The target is UPF0316 protein CBO0591/CLC_0646, from Eubacteriales, and the binder is a 76-residue minibinder. Structures and binding effects alike are computed here; none has been measured.

Target sequence: MLSYYAFIFFAKIMEVALMTIRTVLITRGEKLYGSIIGFIEVTIWLYVTSSVLSGIKDDPIRMVVYALGFTCGNYMGCVIEEKLAIGLLTINVITSESDGKRLAEILRDENVGVTMVDAEGKIEQKKMLIIHAKRKRREEIIRTIEGSDINAMISVNDIKTVYGGYGIRK

Starting binder sequence: KEIEEEEKEKKEKKKAKKMFKAMKKFSKEIFEALEELDKIDDEEPGKDTKPKTPKIVFKIAIEVFKAFITMIKILA

Structure prediction before any mutation:
Amino acid sequence: MLSYYAFIFFAKIMEVALMTIRTVLITRGEKLYGSIIGFIEVTIWLYVTSSVLSGIKDDPIRMVVYALGFTCGNYMGCVIEEKLAIGLLTINVITSESDGKRLAEILRDENVGVTMVDAEGKIEQKKMLIIHAKRKRREEIIRTIEGSDINAMISVNDIKTVYGGYGIRK
Amino acid sequence: KEIEEEEKEKKEKKKAKKMFKAMKKFSKEIFEALEELDKIDDEEPGKDTKPKTPKIVFKIAIEVFKAFITMIKILA
Repeated sequence: MLSYYAFIFFAKIMEVALMTIRTVLITRGEKLYGSIIGFIEVTIWLYVTSSVLSGIKDDPIRMVVYALGFTCGNYMGCVIEEKLAIGLLTINVITSESDGKRLAEILRDENVGVTMVDAEGKIEQKKMLIIHAKRKRREEIIRTIEGSDINAMISVNDIKTVYGGYGIRK
Repeated sequence: KEIEEEEKEKKEKKKAKKMFKAMKKFSKEIFEALEELDKIDDEEPGKDTKPKTPKIVFKIAIEVFKAFITMIKILA
């Protein structure tokens, strides 16, 4: 009994971790690797679920163990997702026209590729700075913006694909 | 019979302990591979990006499958 509970618990954790990896790969466009991991994931899922269902009448505690494994697996999945979210971010900065030009110059001096777009706010003309940068540079870039004492709206998006761009490709 | 039940319980505990050890090894392998991904991402971003990252992720999936097979063998 204890060994079956341990099996269900740990196998479910592994399955959820694989599900997270598969989801990250598919979201990033890795069709083949995501599909192969999906095959492994489904195989594990069928084995574990079959073990739970076959004993459910005699031992409903298997359901609770399965659910606990799923819960802990979600935590591990979050940790894995954070590490696998290696890649590129789009950082959008909206600020006044003059501040935007100044901020773009500051960022370009640090070898950050910045695209400025003219924008209209409700009250005044604004600039939108579009920055494509590696995820690991996010904190550096935000610190630079905050250190400039410029009042700006900052939003951060993950990007799937980029073609060209300063600081990303040669 | 009471001795037999106690031996069965002790054997089940030993199997569960082996599974815990396998999971611990698996977790260690996963996080080591994730650290390698962090280091690779720091490498020359202008080069052909075809694809160390997917190979490492595939390696992780293979380690999960190996750990799963190990746990099945422990149950036997």

## Trial 1: F20Y and F58N

F20Y lies in the binder's helix 1 and F58N in its helix 2. Against the reference, here the starting design, the pair is predicted to be neutral, and the reference stays. F20 rests against the target's F10, and Y20 does the same. F58 touches the target's Y33 and I36; N58 keeps Y33 but loses I36. Tyrosine retains the aromatic ring, which probably explains why position 20 changes so little.

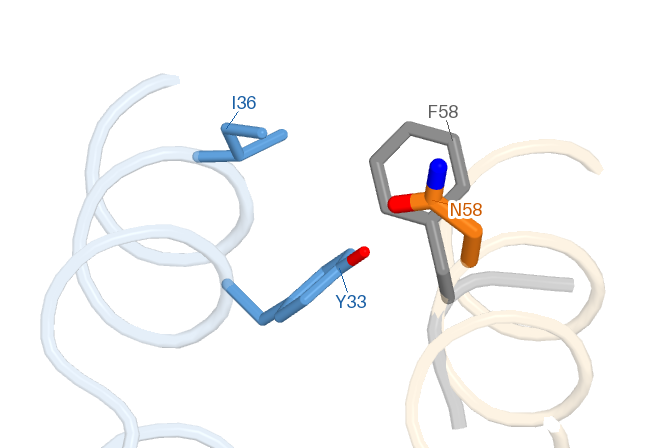
Close-up of F58N, with the old side chain gray, the new one orange, and the target's Y33 and I36 blue. In every panel, a dashed line is a polar contact in that particular model; the text follows the consensus of the predictions, so the two can differ.

## Trial 2: G46S and E63L

G46S is in the loop between the binder's helices, and E63L is in helix 2. Predicted binding is unchanged, so neither mutation is kept. G46 has no lasting contact with the target, and S46 only grazes the target's R169. Position 63 makes no steady contact either before or after. Elsewhere, small contacts shift: the binder's L37 and V57 reach the target's L84, while F31 loses V79. Mutations at positions so far from firm contact would be expected to matter little.

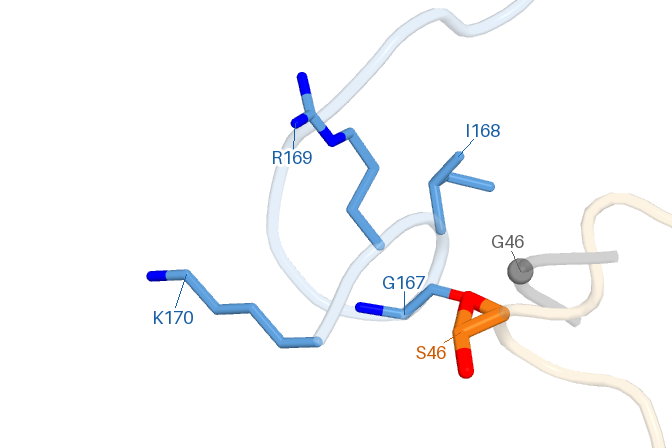
Close-up of G46S, with the target's G167, I168, R169 and K170.

## Trial 3: K15Y and F26L

Both mutations are in helix 1 of the binder. Together they are predicted to be neutral, and the reference is retained. K15 lies against the target's S3, and Y15 stays there. F26 spans the target's M14 and M76, whereas L26 keeps only M14. Leucine is smaller than phenylalanine but still nonpolar, so it plausibly remains a suitable partner for methionine. New contacts from T53 to I86 and from V57 to L84 accompany the loss of M23 to I13 and F31 to V79.

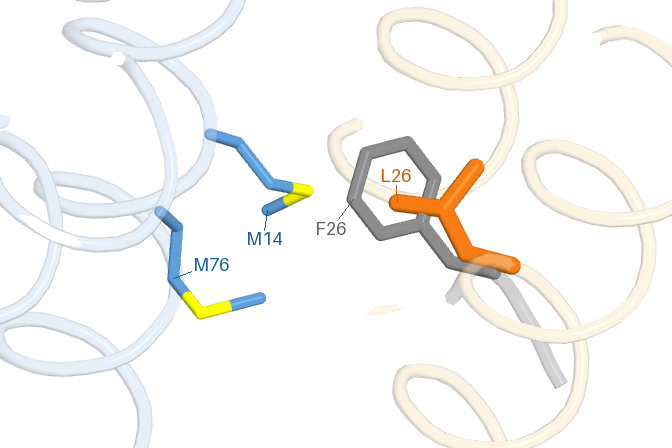
Close-up of F26L, with the target's M14 and M76.

## Trial 4: F31Q, E43Q, F58E and M71Y

F31Q is in helix 1, E43Q in the loop, and F58E and M71Y in helix 2. This design is expected to be a weaker binder than the reference, which stays in place. In the reference, F31 meets the target's V79, F58 meets Y33 and I36, and M71 sits among F7, F10 and M14; E43 touches nothing steadily. The model does not settle the mutant on the target, so its new contacts cannot be read. One possible reason is F58E, which would put a negative charge beside nonpolar I36, but the four mutations are not separated.

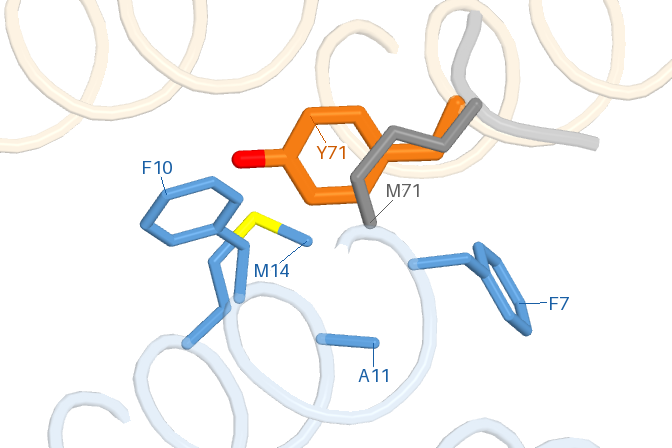
Close-up of M71Y, with the target's F7, F10, A11 and M14.

## Trial 5: E12I, M19L, P45Y and V64Y

E12I and M19L are in helix 1, P45Y in the loop and V64Y in helix 2. The group is predicted to be strongly deleterious, and none of it is carried forward. E12 hydrogen-bonds to the target's S3 and to the backbone of M1 and S3. M19 lies against S3, A6, F7 and F10, V64 against M14 and L18, and P45 only brushes R169. Once again the mutant has no reliable placement. Isoleucine's side chain cannot hydrogen-bond, so losing E12 may contribute, though the blame cannot be assigned to one mutation.

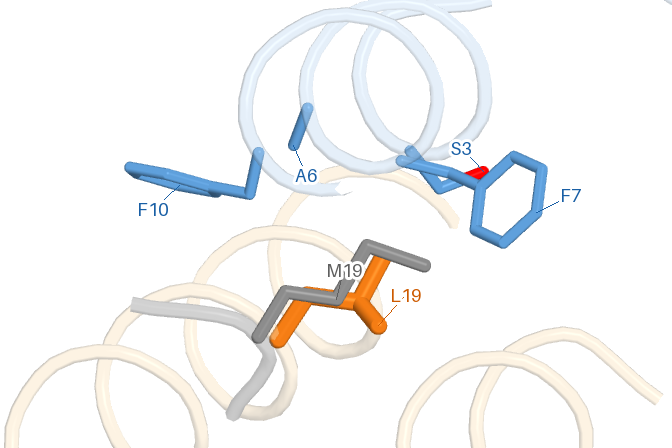
Close-up of M19L, with the target's S3, A6, F7 and F10.

## Trial 6: F31E and A61L

F31E is in helix 1 and A61L in helix 2. The pair is predicted to be neutral, leaving the reference as it was. F31 touches the target's V79; E31 instead forms a salt bridge with the target's K83. A61 contacts I37, while the larger L61 contacts I36. Two contacts fade nearby, M71 with M14 and I72 with Y47. The new charge pairing may offset what the lost phenylalanine supplied.

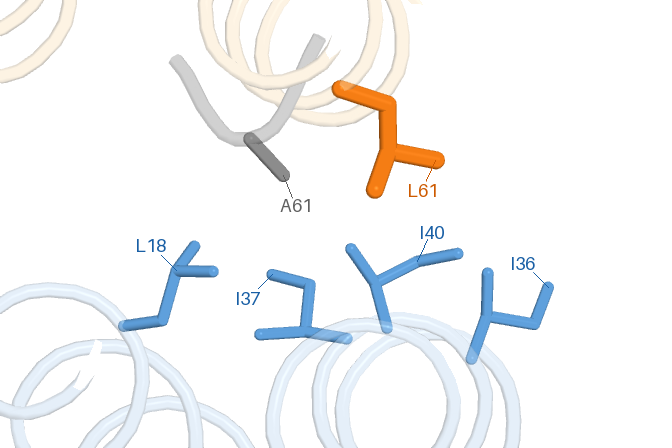
Close-up of A61L, with the target's L18, I36, I37 and I40.

## Trial 7: D41S, E43N, F58W and A67S

D41S is near the end of helix 1, E43N is in the loop, and F58W and A67S are in helix 2. Predicted binding is unchanged, and the mutations are set aside. D41 lightly touches the target's K134 and K136, whereas S41 settles on K134. Position 43 stays free of steady contact. W58 keeps I36 but loses Y33, and S67 makes firmer contact with M14 than alanine did. Serine is small like alanine, which may be why position 67 accepts it.

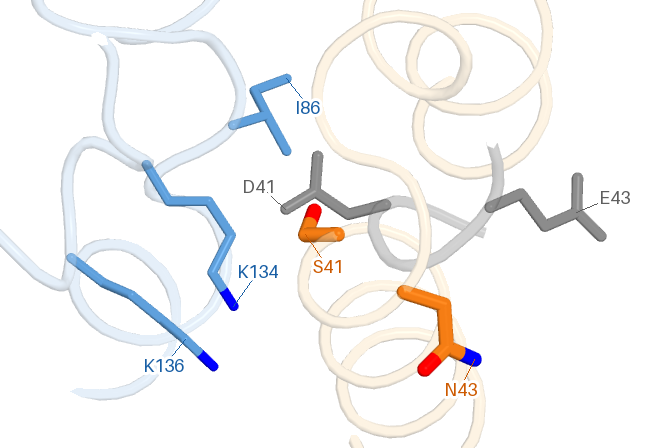
Close-up of D41S and E43N, with the target's I86, K134 and K136.

## Trial 8: P54I and V57I

Both mutations are in helix 2. Together they are predicted to be beneficial, and this design becomes the new reference. I54 keeps proline's contact with the target's Y33. I57 keeps valine's contact with L25 and adds L84, plausibly because isoleucine offers more nonpolar surface. The binder's K50 also gains a salt bridge with the target's E30. Some helix 1 contacts disappear, including M19 with F10 and F31 with V79. The trial does not show how much each mutation contributes.

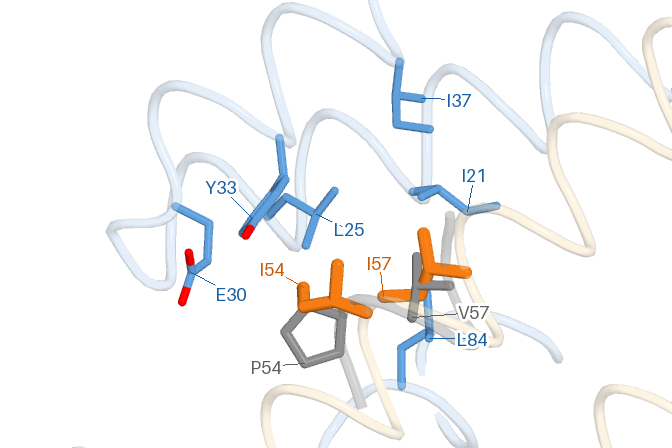
Close-up of V57I and P54I, with the target's I21, L25, E30, Y33, I37 and L84.

## Trial 9: L37Q, K50E, V64I and A76Q

L37Q is in helix 1, K50E and V64I are in helix 2, and A76Q is at the chain's loose end. The group brings a predicted gain, and all four mutations enter the reference. Q37 rests on the target's L84, which leucine barely reached. K50 had paired with E30; E50 pairs with R28 instead, although it lies near the like-charged E30. I64 keeps M14 and L18 and adds A17, a good match for a slightly larger nonpolar chain. Position 76 has no steady contact. The gain belongs to the set, not to any one member.

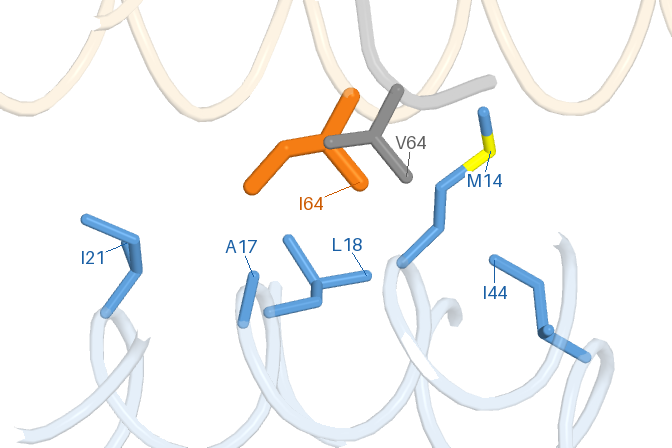
Close-up of V64I, with the target's M14, A17, L18, I21 and I44.

## Trial 10: K13H, L34F, D41E and F65M

The first three mutations are in helix 1 and F65M is in helix 2. Predicted binding is reduced, so the reference holds. H13 makes firmer contact with the target's L2 than lysine did. F34 keeps I80 and K83 and gains V79, but gives up L84. E41 preserves the salt bridge with K136, and M65 stays on I40. Meanwhile the binder's I30 loses both M76 and I80. The bulkier ring of F34 may disturb its surroundings, but the grouped mutations leave this uncertain.

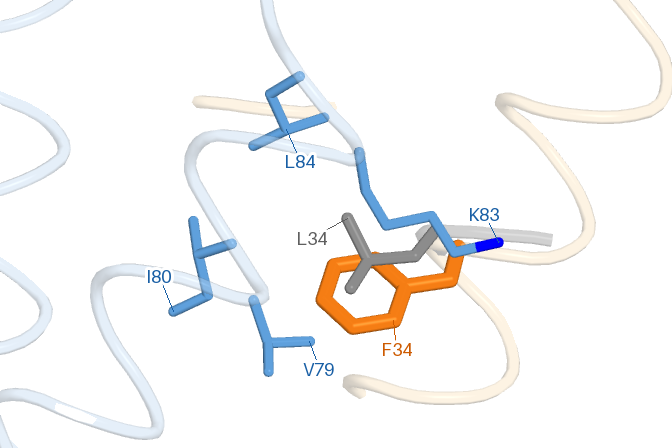
Close-up of L34F, with the target's V79, I80, K83 and L84.

## Trial 11: G46F, T53E and L75F

G46F is in the loop, while T53E and L75F are in helix 2. The combination is predicted to be deleterious and is not adopted. F46 makes only slight contacts, with N111, Y166, G167 and I168 of the target. T53 lies against R28, but E53 lies against I86. F75 retains all of leucine's contacts, with S3, Y4 and F7. In helix 1, F26 loses M14 and M76. An acid beside nonpolar I86 is a poor match and may add to the loss.

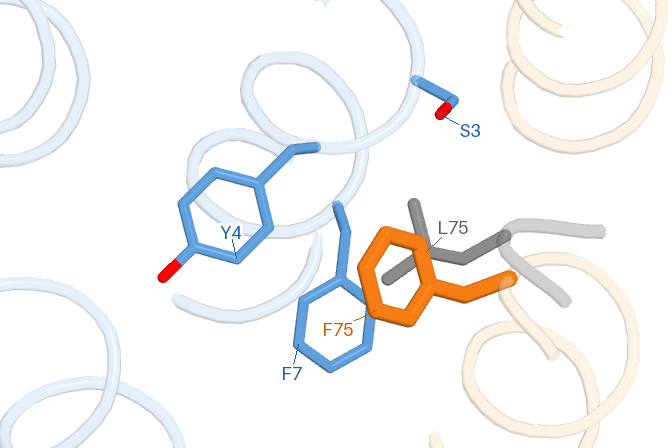
Close-up of L75F, with the target's S3, Y4 and F7.

## Trial 12: F26L, F65V and L75Q

F26L is in helix 1; F65V and L75Q are in helix 2. This design is expected to be a stronger binder and becomes the reference. L26 keeps the target's M14 but not M76, which the binder's M23 now touches. V65 only skims I40, where phenylalanine sat firmly. Q75 stays on F7 but loses S3 and Y4. Fewer direct contacts do not explain a gain. Perhaps glutamine's polarity suits the end of helix 2, but the three mutations are not tested apart.

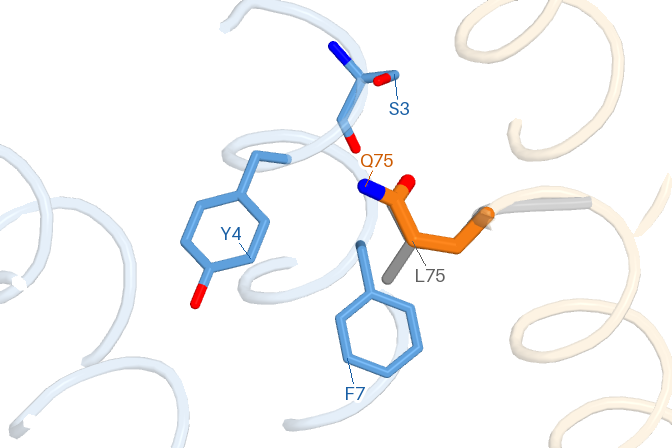
Close-up of L75Q, with the target's S3, Y4 and F7.

## Trial 13: E44P, F58L, A67S and I72L

E44P is in the loop and the others are in helix 2. The set is predicted to be beneficial, and all four mutations join the reference. P44 makes no steady contact, like the glutamate before it. L58 stays on the target's Y33, S67 on M14, and L72 on F7 and Y47. Nearby, I54 regains Y33, while F68 gains F7 and loses Y47. With the mutated positions keeping their partners, the contacts do not explain the improvement.

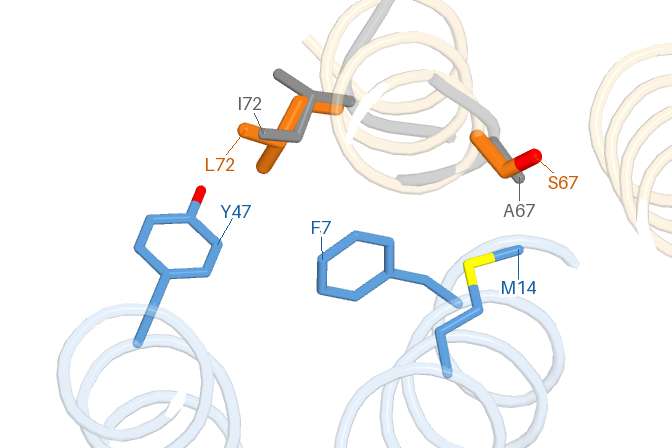
Close-up of I72L and A67S, with the target's F7, M14 and Y47.

## Trial 14: L26V and A61N

L26V is in helix 1 and A61N in helix 2. A large predicted loss follows, and the reference is unchanged. V26 still touches the target's M14. A61 lightly touches L18, I21 and I37, while N61 sits on I37. The binder's I57 loses I21 and V24, and Q75 exchanges F7 for Y4. A polar amide among nonpolar target residues is a likely cost, but L26V has not been ruled out as a contributor.

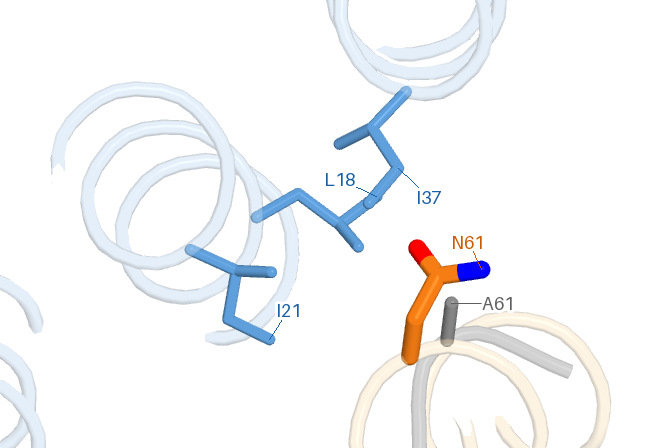
Close-up of A61N, with the target's L18, I21 and I37.

## Trial 15: K15L, I56V, F68A and Q75D

K15L is in helix 1 and the other three are in helix 2. Predicted binding is reduced, and none of the mutations is kept. L15 remains on the target's S3, and V56 barely meets L84, as isoleucine did. F68 lies against F7, A11 and I44; A68 only skims M14 and I44. D75 keeps F7 but loses glutamine's hydrogen bond to S3. Removing phenylalanine's large nonpolar ring is a plausible main cost, though the trial does not isolate it.

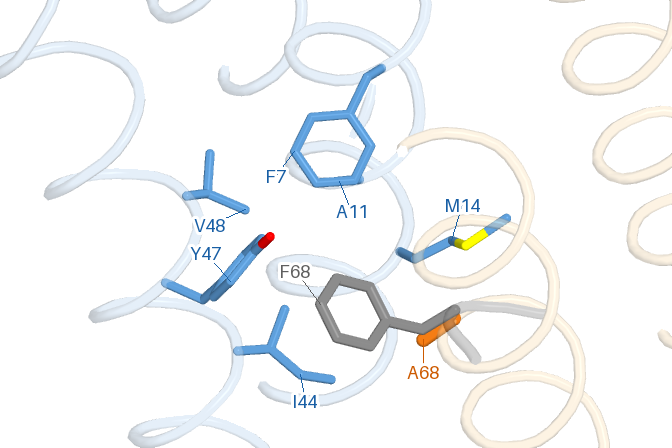
Close-up of F68A, with the target's F7, A11, M14, I44, Y47 and V48.

## The final design

The best design is the reference set in trial 13, which carries the mutations of trials 8, 9, 12 and 13. It is predicted to bind far more strongly than the starting design.

Final binder sequence: KEIEEEEKEKKEKKKAKKMFKAMKKLSKEIFEALEEQDKIDDEPPGKDTEPKTIKIILKIAIEIVKSFITMLKIQQ

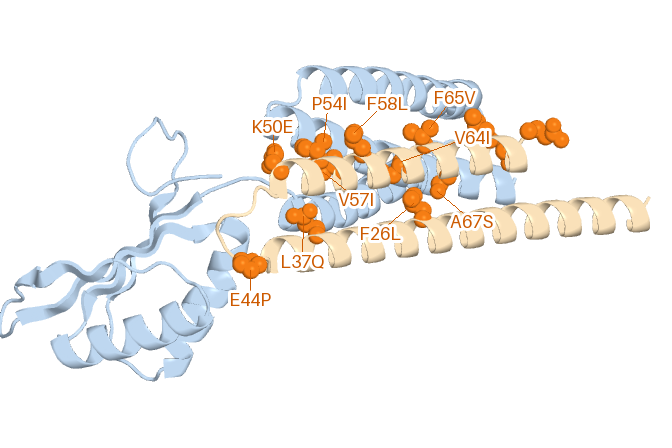
The whole final complex, with the target pale blue, the binder pale orange, and side chains that differ from the start shown as orange spheres.

## What this target wants from a binder

The predictions favor two helices that present a largely nonpolar face to the target's helices. In helix 1, M19, M23, L26, I30 and L34 meet residues such as F7, F10, M14 and I80. In helix 2, I57, I64, F68, M71 and L72 cover a surface that includes F7, M14, L18, L25 and Y47. Medium-sized aliphatic chains do well here: isoleucine at 54, 57 and 64 and leucine at 58 and 72 all arrive in improved sets, though none was tested alone.

Polar groups appear useful at the edges. E12 hydrogen-bonds near S3, D38 and D41 pair with K83 and K136, and E50 pairs with R28. At position 75, glutamine came with a gain, while phenylalanine and aspartate came with losses, always in company.

The predictions advise caution with asparagine at 61, where leucine was tolerated, and with shrinking F68 to alanine. Position 58 accepts asparagine, tryptophan or leucine, but glutamate appeared in a weaker set. Contacts alone are an incomplete guide, since some predicted gains came with few new ones. Testing the grouped mutations singly would show which of them matter.